User: The target is a BadM/Rrf2 family transcriptional regulator from Paracoccus.

Target sequence: MISQKTKYAIKALMTLGDELASGGSALTIEEIAQRSGAPKRFLEHIMLELRNAGYVGSRRGRAGGYVLIKPAQEISIGELLRQVDGPIAPLPCLSRRSYQRCEDCDDEKTCRLRKMFGQVFWSYLLLIESLTLEDLLDQGDLPEIPEIGVA

Starting minibinder: PSLEEMLLERLRRHINRMARENPGGEFTPKNMKLIARHVKTVAKKYMADVYLDDDGNVVVSRGGKSVRLRPEDTAEEILEKIRRHFALLQ

This is the structural model for those sequences.
Amino acid sequence: MISQKTKYAIKALMTLGDELASGGSALTIEEIAQRSGAPKRFLEHIMLELRNAGYVGSRRGRAGGYVLIKPAQEISIGELLRQVDGPIAPLPCLSRRSYQRCEDCDDEKTCRLRKMFGQVFWSYLLLIESLTLEDLLDQGDLPEIPEIGVA
Amino acid sequence: PSLEEMLLERLRRHINRMARENPGGEFTPKNMKLIARHVKTVAKKYMADVYLDDDGNVVVSRGGKSVRLRPEDTAEEILEKIRRHFALLQ
């Protein structure tokens, strides 16, 4: 569902958010990689994208690196996901980027699976848009994961 | 829980965090901008418009029905206004 790139983007922002909250300042790519566990190669591309989108700022020099500039409470996880990955789709026939018709498809307009998964995905987008980076930084407020397999 | 319940619970968490920044006091203009953004996410479910007026209130409206969230409202007052307003829109 969430790409590896988006996962690492979120981890980098969490790392920068934690640093800012503790009174720190800029972190280098190496420092972000070490603390987040994200590979340096992913971070180089990710940080450029996040800077261009206004999430982070960069500073030059020995004390340089990246700093979170968009307030954590203003960073919607859903908006971030769309920025990094673009729209994702639960079925190939709902993909705007890489559309594929199912081999067994009779009529997409009347397909109940397509309709059901489209509506489920809309609900998912609303929920993930309601989450912010601040929610992730405030670990005590996140609910427990429901038991897997319960209908 | 339902989608509505989950969205409202997350809205509650956001507003309560902002209320802790201003114990017993009014929400700041920055708080009201953030409230508007969070309310807008819930309002999408109900096709309602959300905007800030010139007095710093968050206005939620659809079809001639509106509610005004004020900086002096408590967190509980804001949440009750939202719940009541969206119940009327269904």
């Amino acid at each position: 569902m969430i790409s590896q790139k988006t996962k690492y983007a979120i981890k980098a922002l969490m790392t920068l958010g934690d640093e800012l909250a503790s009174g720190g300042s800029a972190l280098t790519i190496e420092e972000i990689a070490q603390r987040s566990g994200a590979p340096k190669r992913f971070l180089e591309h990710i940080m450029l994208e996040l800077r261009n989108a206004g999430y982070v700022g960069s500073r030059r020099g020995r004390a340089g690196g990246y700093v979170l500039i968009k307030p954590a409470q203003e960073i919607s996880i859903g908006e971030l996901l769309r920025q990094v990955d673009g729209p994702i789709a639960p079925l190939p026939c709902l993909s705007r980027r890489s559309y594929q018709r199912c081999e067994d498809c009779d009529d997409e307009k009347t397909c109940r699976l397509r309709k059901m998964f489209g509506q489920v995905f809309w609900s998912y987008l609303l929920l993930i848009e309601s989450l912010t980076l601040e929610d992730l930084l405030d670990q005590g407020d996140l609910p427990e994961i429901p038991e897997i397999g319960v209908a | 829980p339902s989608l509505e319940e989950m969205l409202l619970e997350r809205l509650r968490r956001h507003i309560n965090r902002m209320a802790r920044e201003n114990p017993g006091g009014e929400f700041t203009p920055k708080n009201m901008k953030l409230i508007a953004r969070h309310v807008k996410t819930v309002a999408k479910k109900y096709m309602a418009d959300v905007y800030l007026d010139d007095d710093g209130n968050v206005v939620v409206s659809r079809g001639g029905k509106s509610v005004r969230l004020r900086p002096e409202d408590t967190a509980e007052e804001i949440l009750e206004k939202i719940r009541r307003h969206f119940a009327l829109l269904q």

Expert: All structures and outcomes here come from computer predictions, with nothing measured in a lab.

User: What does H14->N do in the binder's first helix?

Expert: It is predicted to weaken binding. H14 hydrogen-bonds to the backbone of target S130 and rests against T132. With asparagine, no reliable complex emerges, perhaps because the smaller side chain cannot supply both contacts.

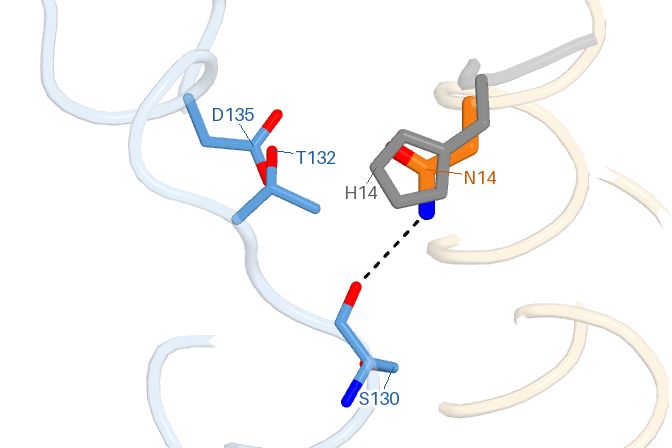
H14->N is shown near S130, T132 and D135, with the old side chain gray, the new one orange and target residues blue. The close-ups each come from a single predicted structure, whose polar contacts are dashed; the text goes by what most predictions agree on, which may be fewer bonds.

User: And K44->Y, in the second helix?

Expert: Computed binding goes down. K44 lies against target L126 and forms a salt bridge with E129. Tyrosine trades that flexible, charged chain for a neutral ring, and the binder's placement becomes uncertain.

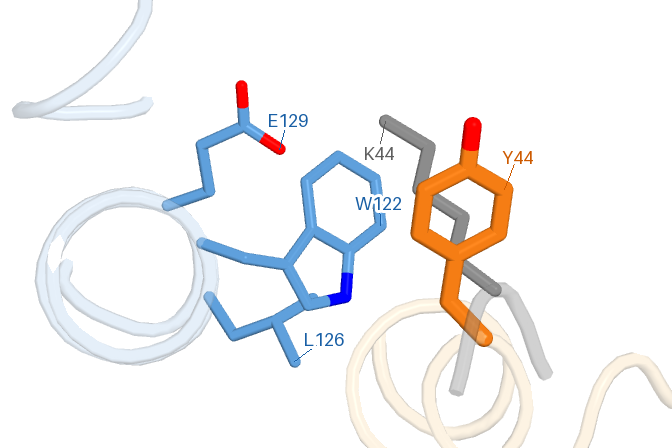
K44->Y is shown with target W122, L126 and E129.

User: What about K44->H?

Expert: This candidate underperforms in silico, also without a dependable pose. Histidine is shorter than lysine and mostly uncharged, so the spot by target L126 and E129 may prefer a flexible chain to a ring. The starting sequence remains the working design.

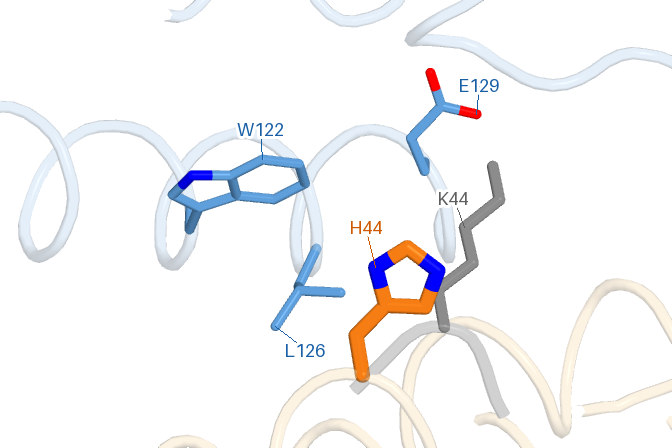
K44->H is shown with target W122, L126 and E129.

User: How does M6->F/R10->H/R17->Q/L34->I fare?

Expert: It is predicted to weaken binding. In the working design, M6 touches target L127, R10 hydrogen-bonds to L127 and S130, and L34 lies against Q73 and E74. Binder R17 pairs with the target's acidic E134, D135, D138 and D141, salt bridges that glutamine cannot make. Still, the new pose is unresolved, and no replacement can be singled out.

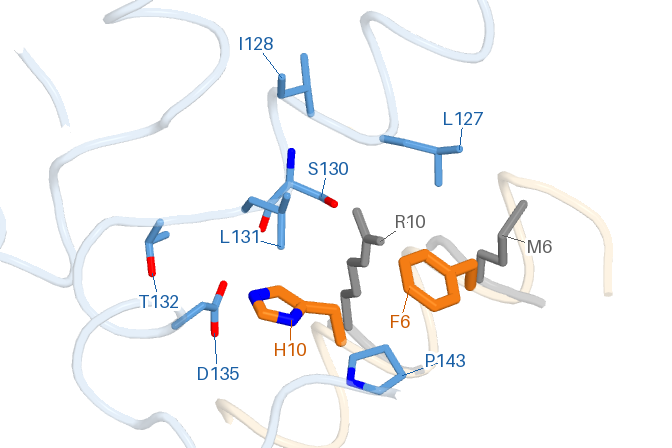
R10->H and M6->F are overlaid on the earlier pose, near target L127, S130 and L131.

User: What happens with E21->R/K45->L, one in each helix?

Expert: Computed binding goes up. Binder E21 only grazes target Q73, whereas R21 hydrogen-bonds to it and forms a salt bridge with E134. Binder K45 has no lasting contact, but L45 settles against target L126, and binder T41 shifts its contact from E129 to L126. Better charge matching and more hydrophobic contact could both contribute. This becomes the working design.

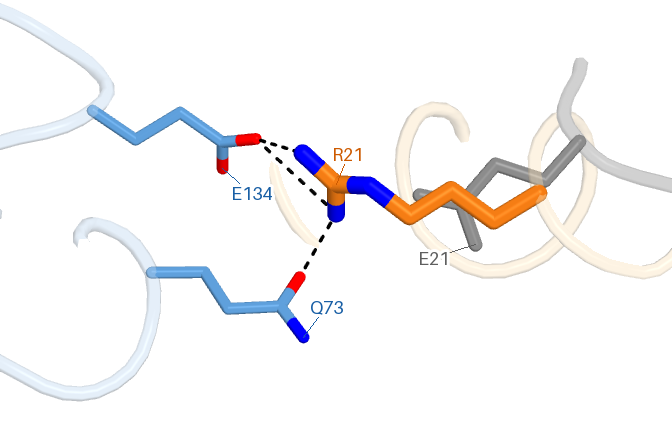
E21->R is shown with target Q73 and E134.

User: What about M6->K/R13->L/T41->K/K44->Y?

Expert: This is predicted to weaken binding sharply, and no trustworthy pose results. Binder M6 and T41 touch target L127 and L126, where lysines would bring charge to a greasy surface. Leucine cannot reproduce binder R13's side-chain hydrogen bond to the backbone of target D141. Binder K44, now touching target W122, L126 and E129 near the like-charged R96, again gives way to tyrosine. Any of these could contribute.

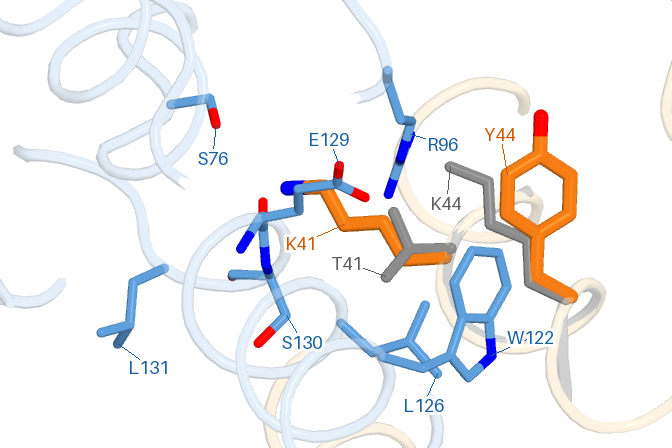
K44->Y and T41->K are overlaid on the earlier pose, near target R96, W122, L126 and E129.

User: How does H14->T compare with the working design?

Expert: It underperforms in silico. Histidine's contacts with target S130 and T132 disappear, and threonine, probably too short, makes no stable ones of its own. Binder R10 gains a salt bridge with target D135, but binder L45 slips off L126.

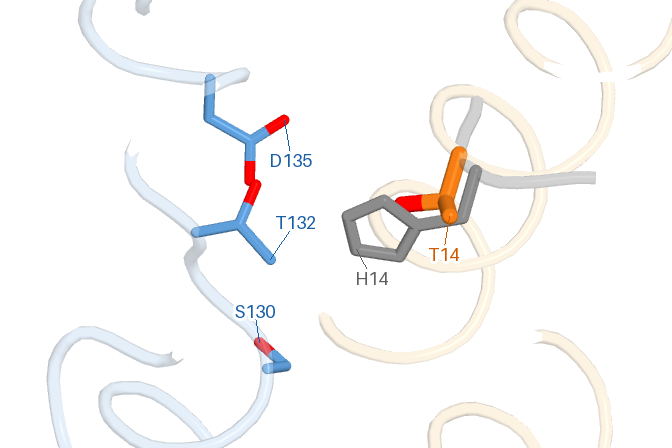
H14->T is shown with target S130, T132 and D135.

User: And R10->K/H14->A?

Expert: Computed binding drops steeply, leaving no credible pose. Binder R10 hydrogen-bonds to target S130 and touches L131. Lysine keeps its charge with a different tip, while alanine removes the ring that meets target S130 and T132. Losing H14 is a plausible cause, though the two effects are not separated.

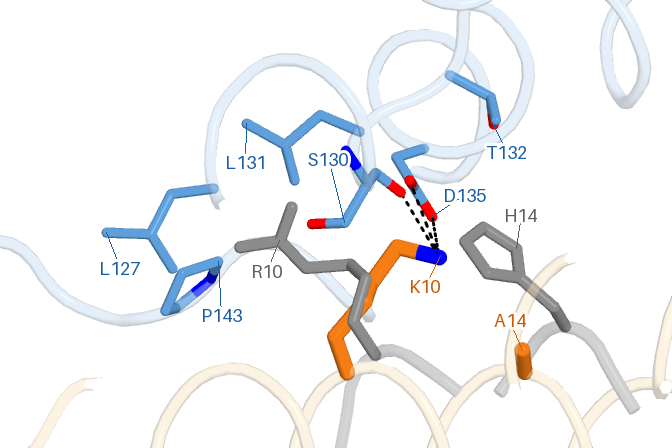
R10->K and H14->A are shown near target S130, L131 and T132.

User: What do the tyrosines in H14->Y/R21->Y do?

Expert: They are predicted to weaken binding. Binder Y14 still touches target T132, but its backbone hydrogen bond goes to Q73 instead of S130. Binder Y21 leans on Q73 and replaces the salt bridge to E134 with a hydrogen bond. Binder L34 loses target Q73 and K44 loses its E129 salt bridge, although T41 regains E129. The rings find partners, but apparently less suitable interactions.

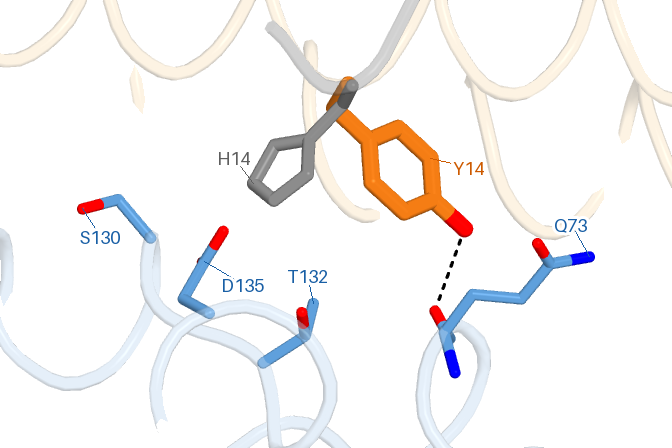
H14->Y is shown with target Q73, S130, T132 and D135.

User: How about L7->M/R21->D/K30->Q/L45->M?

Expert: Computed binding goes down, and the arrangement of the complex is unclear. Binder R21 and K30 form salt bridges with target E134 and E74; aspartate reverses the first charge and glutamine removes the second. The methionines keep hydrophobic character where binder L7 and L45 meet target L126, so charge is the likelier explanation.

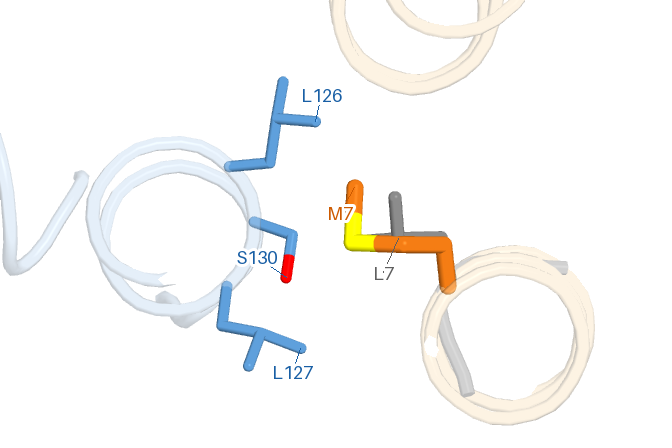
L7->M is shown with target L126, L127 and S130.

User: What is the result of R13->H/R17->K/L34->D/R37->D?

Expert: It underperforms badly in silico, with no settled pose. Binder L34 touches target E74 and R37 hydrogen-bonds to its backbone, so two aspartates there would probably be repelled. The other replacements shorten the arginines that reach target D141 and its acidic neighbours, which may add to the loss.

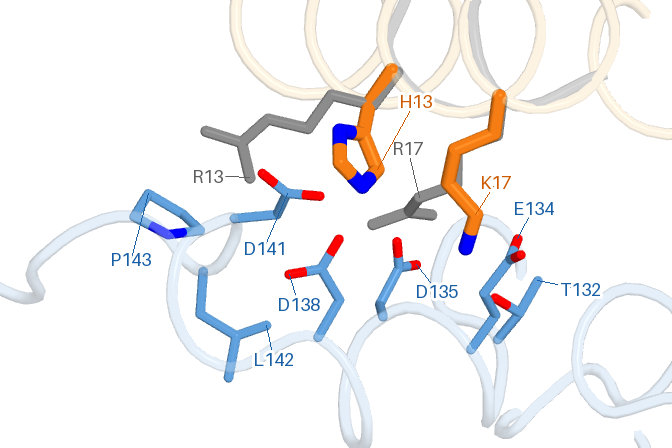
R17->K and R13->H are overlaid on the earlier pose, near target E134, D135, D138 and D141.

User: And R10->E/R17->Y/R21->E/R37->Y?

Expert: Computed binding falls a long way. These binder arginines contact target S130, the acidic stretch from E134 to D141, and Q73 and E74. Replacing them with acids and neutral rings plausibly spoils the charge match, though no reliable complex is available to show how.

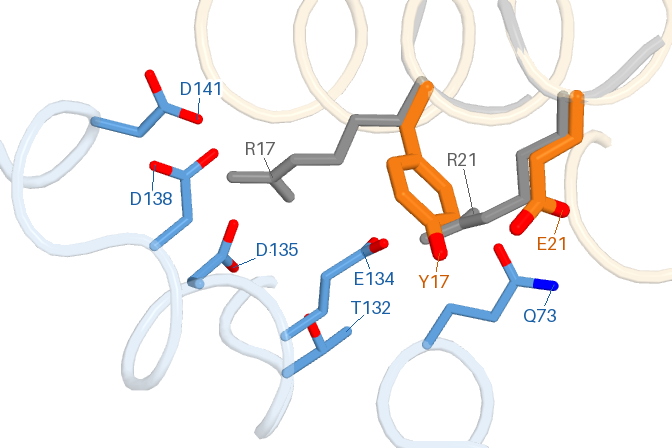
R17->Y and R21->E are overlaid on the earlier pose, near target Q73, E134, D135 and D141.

User: What does L3->F/L7->A/R13->N/L45->M do?

Expert: It is predicted to weaken binding greatly, and the binder has no clear placement. Its L3, L7 and L45 cover target S123, L126 and L127. Phenylalanine adds bulk, alanine may leave a gap and methionine changes the shape, while asparagine shortens binder R13's reach toward target D141. Their separate effects are unknown.

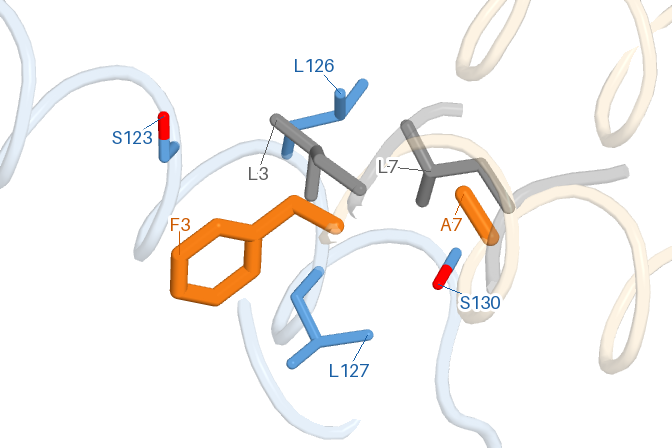
L3->F and L7->A are shown with target S123, L126, L127 and S130.

User: How does L3->V/R10->N/T41->V/D73->E fare?

Expert: It outperforms the working design by a wide margin in silico and takes its place. Binder V41 touches target L126, E129 and S130, where threonine touches only L126, so a nonpolar side chain may fit better. Binder N10 keeps the hydrogen bond to target S130 without arginine's packing against S130 and L131. Binder V3 keeps target L127 but loses S123, and the binder's loop position 73 makes no lasting contact either way.

Binder R13 trades its hydrogen bond to target D141 for a salt bridge with D135, and K44 loses its bridge to E129. These contacts do not fully explain so large a gain, and no single replacement can take the credit.

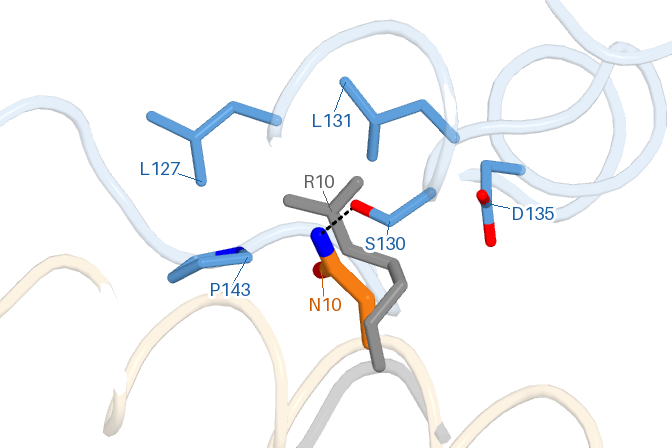
R10->N is shown with target L127, S130, L131 and D135.

User: And R37->K, in the second helix?

Expert: Computed binding goes up, so the replacement stays. Like the arginine, binder K37 hydrogen-bonds to the backbone of target E74 and forms a salt bridge with E79. Binder R17 stops resting against target D135 but keeps their salt bridge. The contacts leave the gain unexplained.

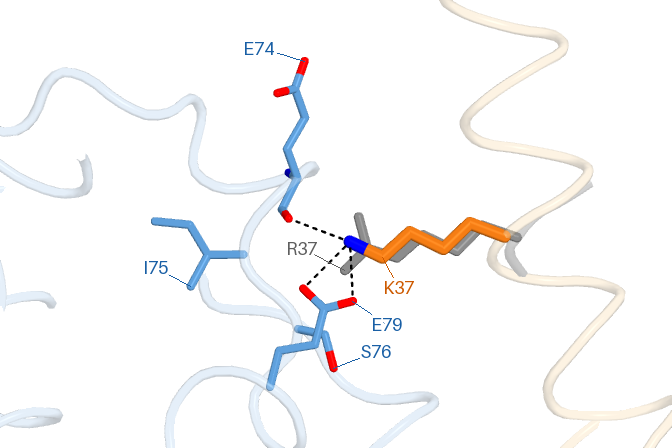
R37->K is shown with target E74, I75, S76 and E79.

User: Which design comes out best, and what does this target want?

Expert: The last working design carries L3->V/R10->N/E21->R/R37->K/T41->V/K45->L/D73->E. It far outperforms the start in silico and has a confidently modelled interface.

Final sequence: PSVEEMLLENLRRHINRMARRNPGGEFTPKNMKLIAKHVKVVAKLYMADVYLDDDGNVVVSRGGKSVRLRPEETAEEILEKIRRHFALLQ

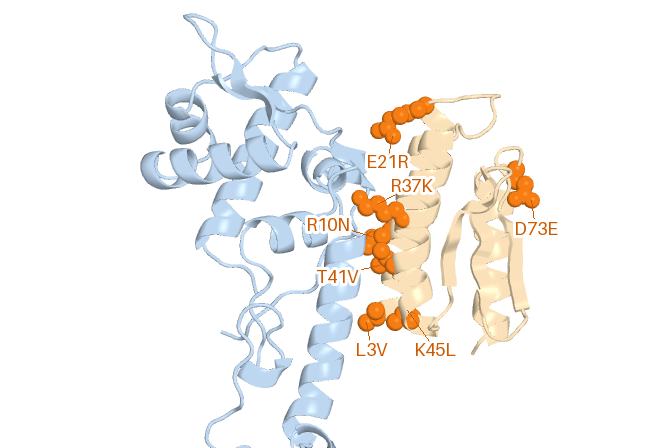
The final complex is shown with the target pale blue, the binder pale orange and side chains that differ from the start as orange spheres.

The predictions favor two binder helices that combine hydrophobic cover with positive charge. Binder M6, L7, V41, L45 and the aliphatic part of K44 cover target L126 and L127. Binder R13, R17 and R21 meet the target's acidic E134, D135 and D141, while K30 and K37 pair with E74 and E79, and L34 rests against Q73 and E74. Between these regions, binder N10 and H14 hydrogen-bond to target S130, with H14 also touching T132.

The clearest preferences, from single replacements, are histidine at binder position 14, lysine over tyrosine or histidine at 44, and lysine over arginine at 37. Position 10 needs no positive charge, and K44's salt bridge appears dispensable. More tentatively, since the evidence comes from combined replacements, the predictions favor avoiding acids at binder positions 21, 34 and 37, charge at 6 and 41, and loss of the arginines at 13 and 17.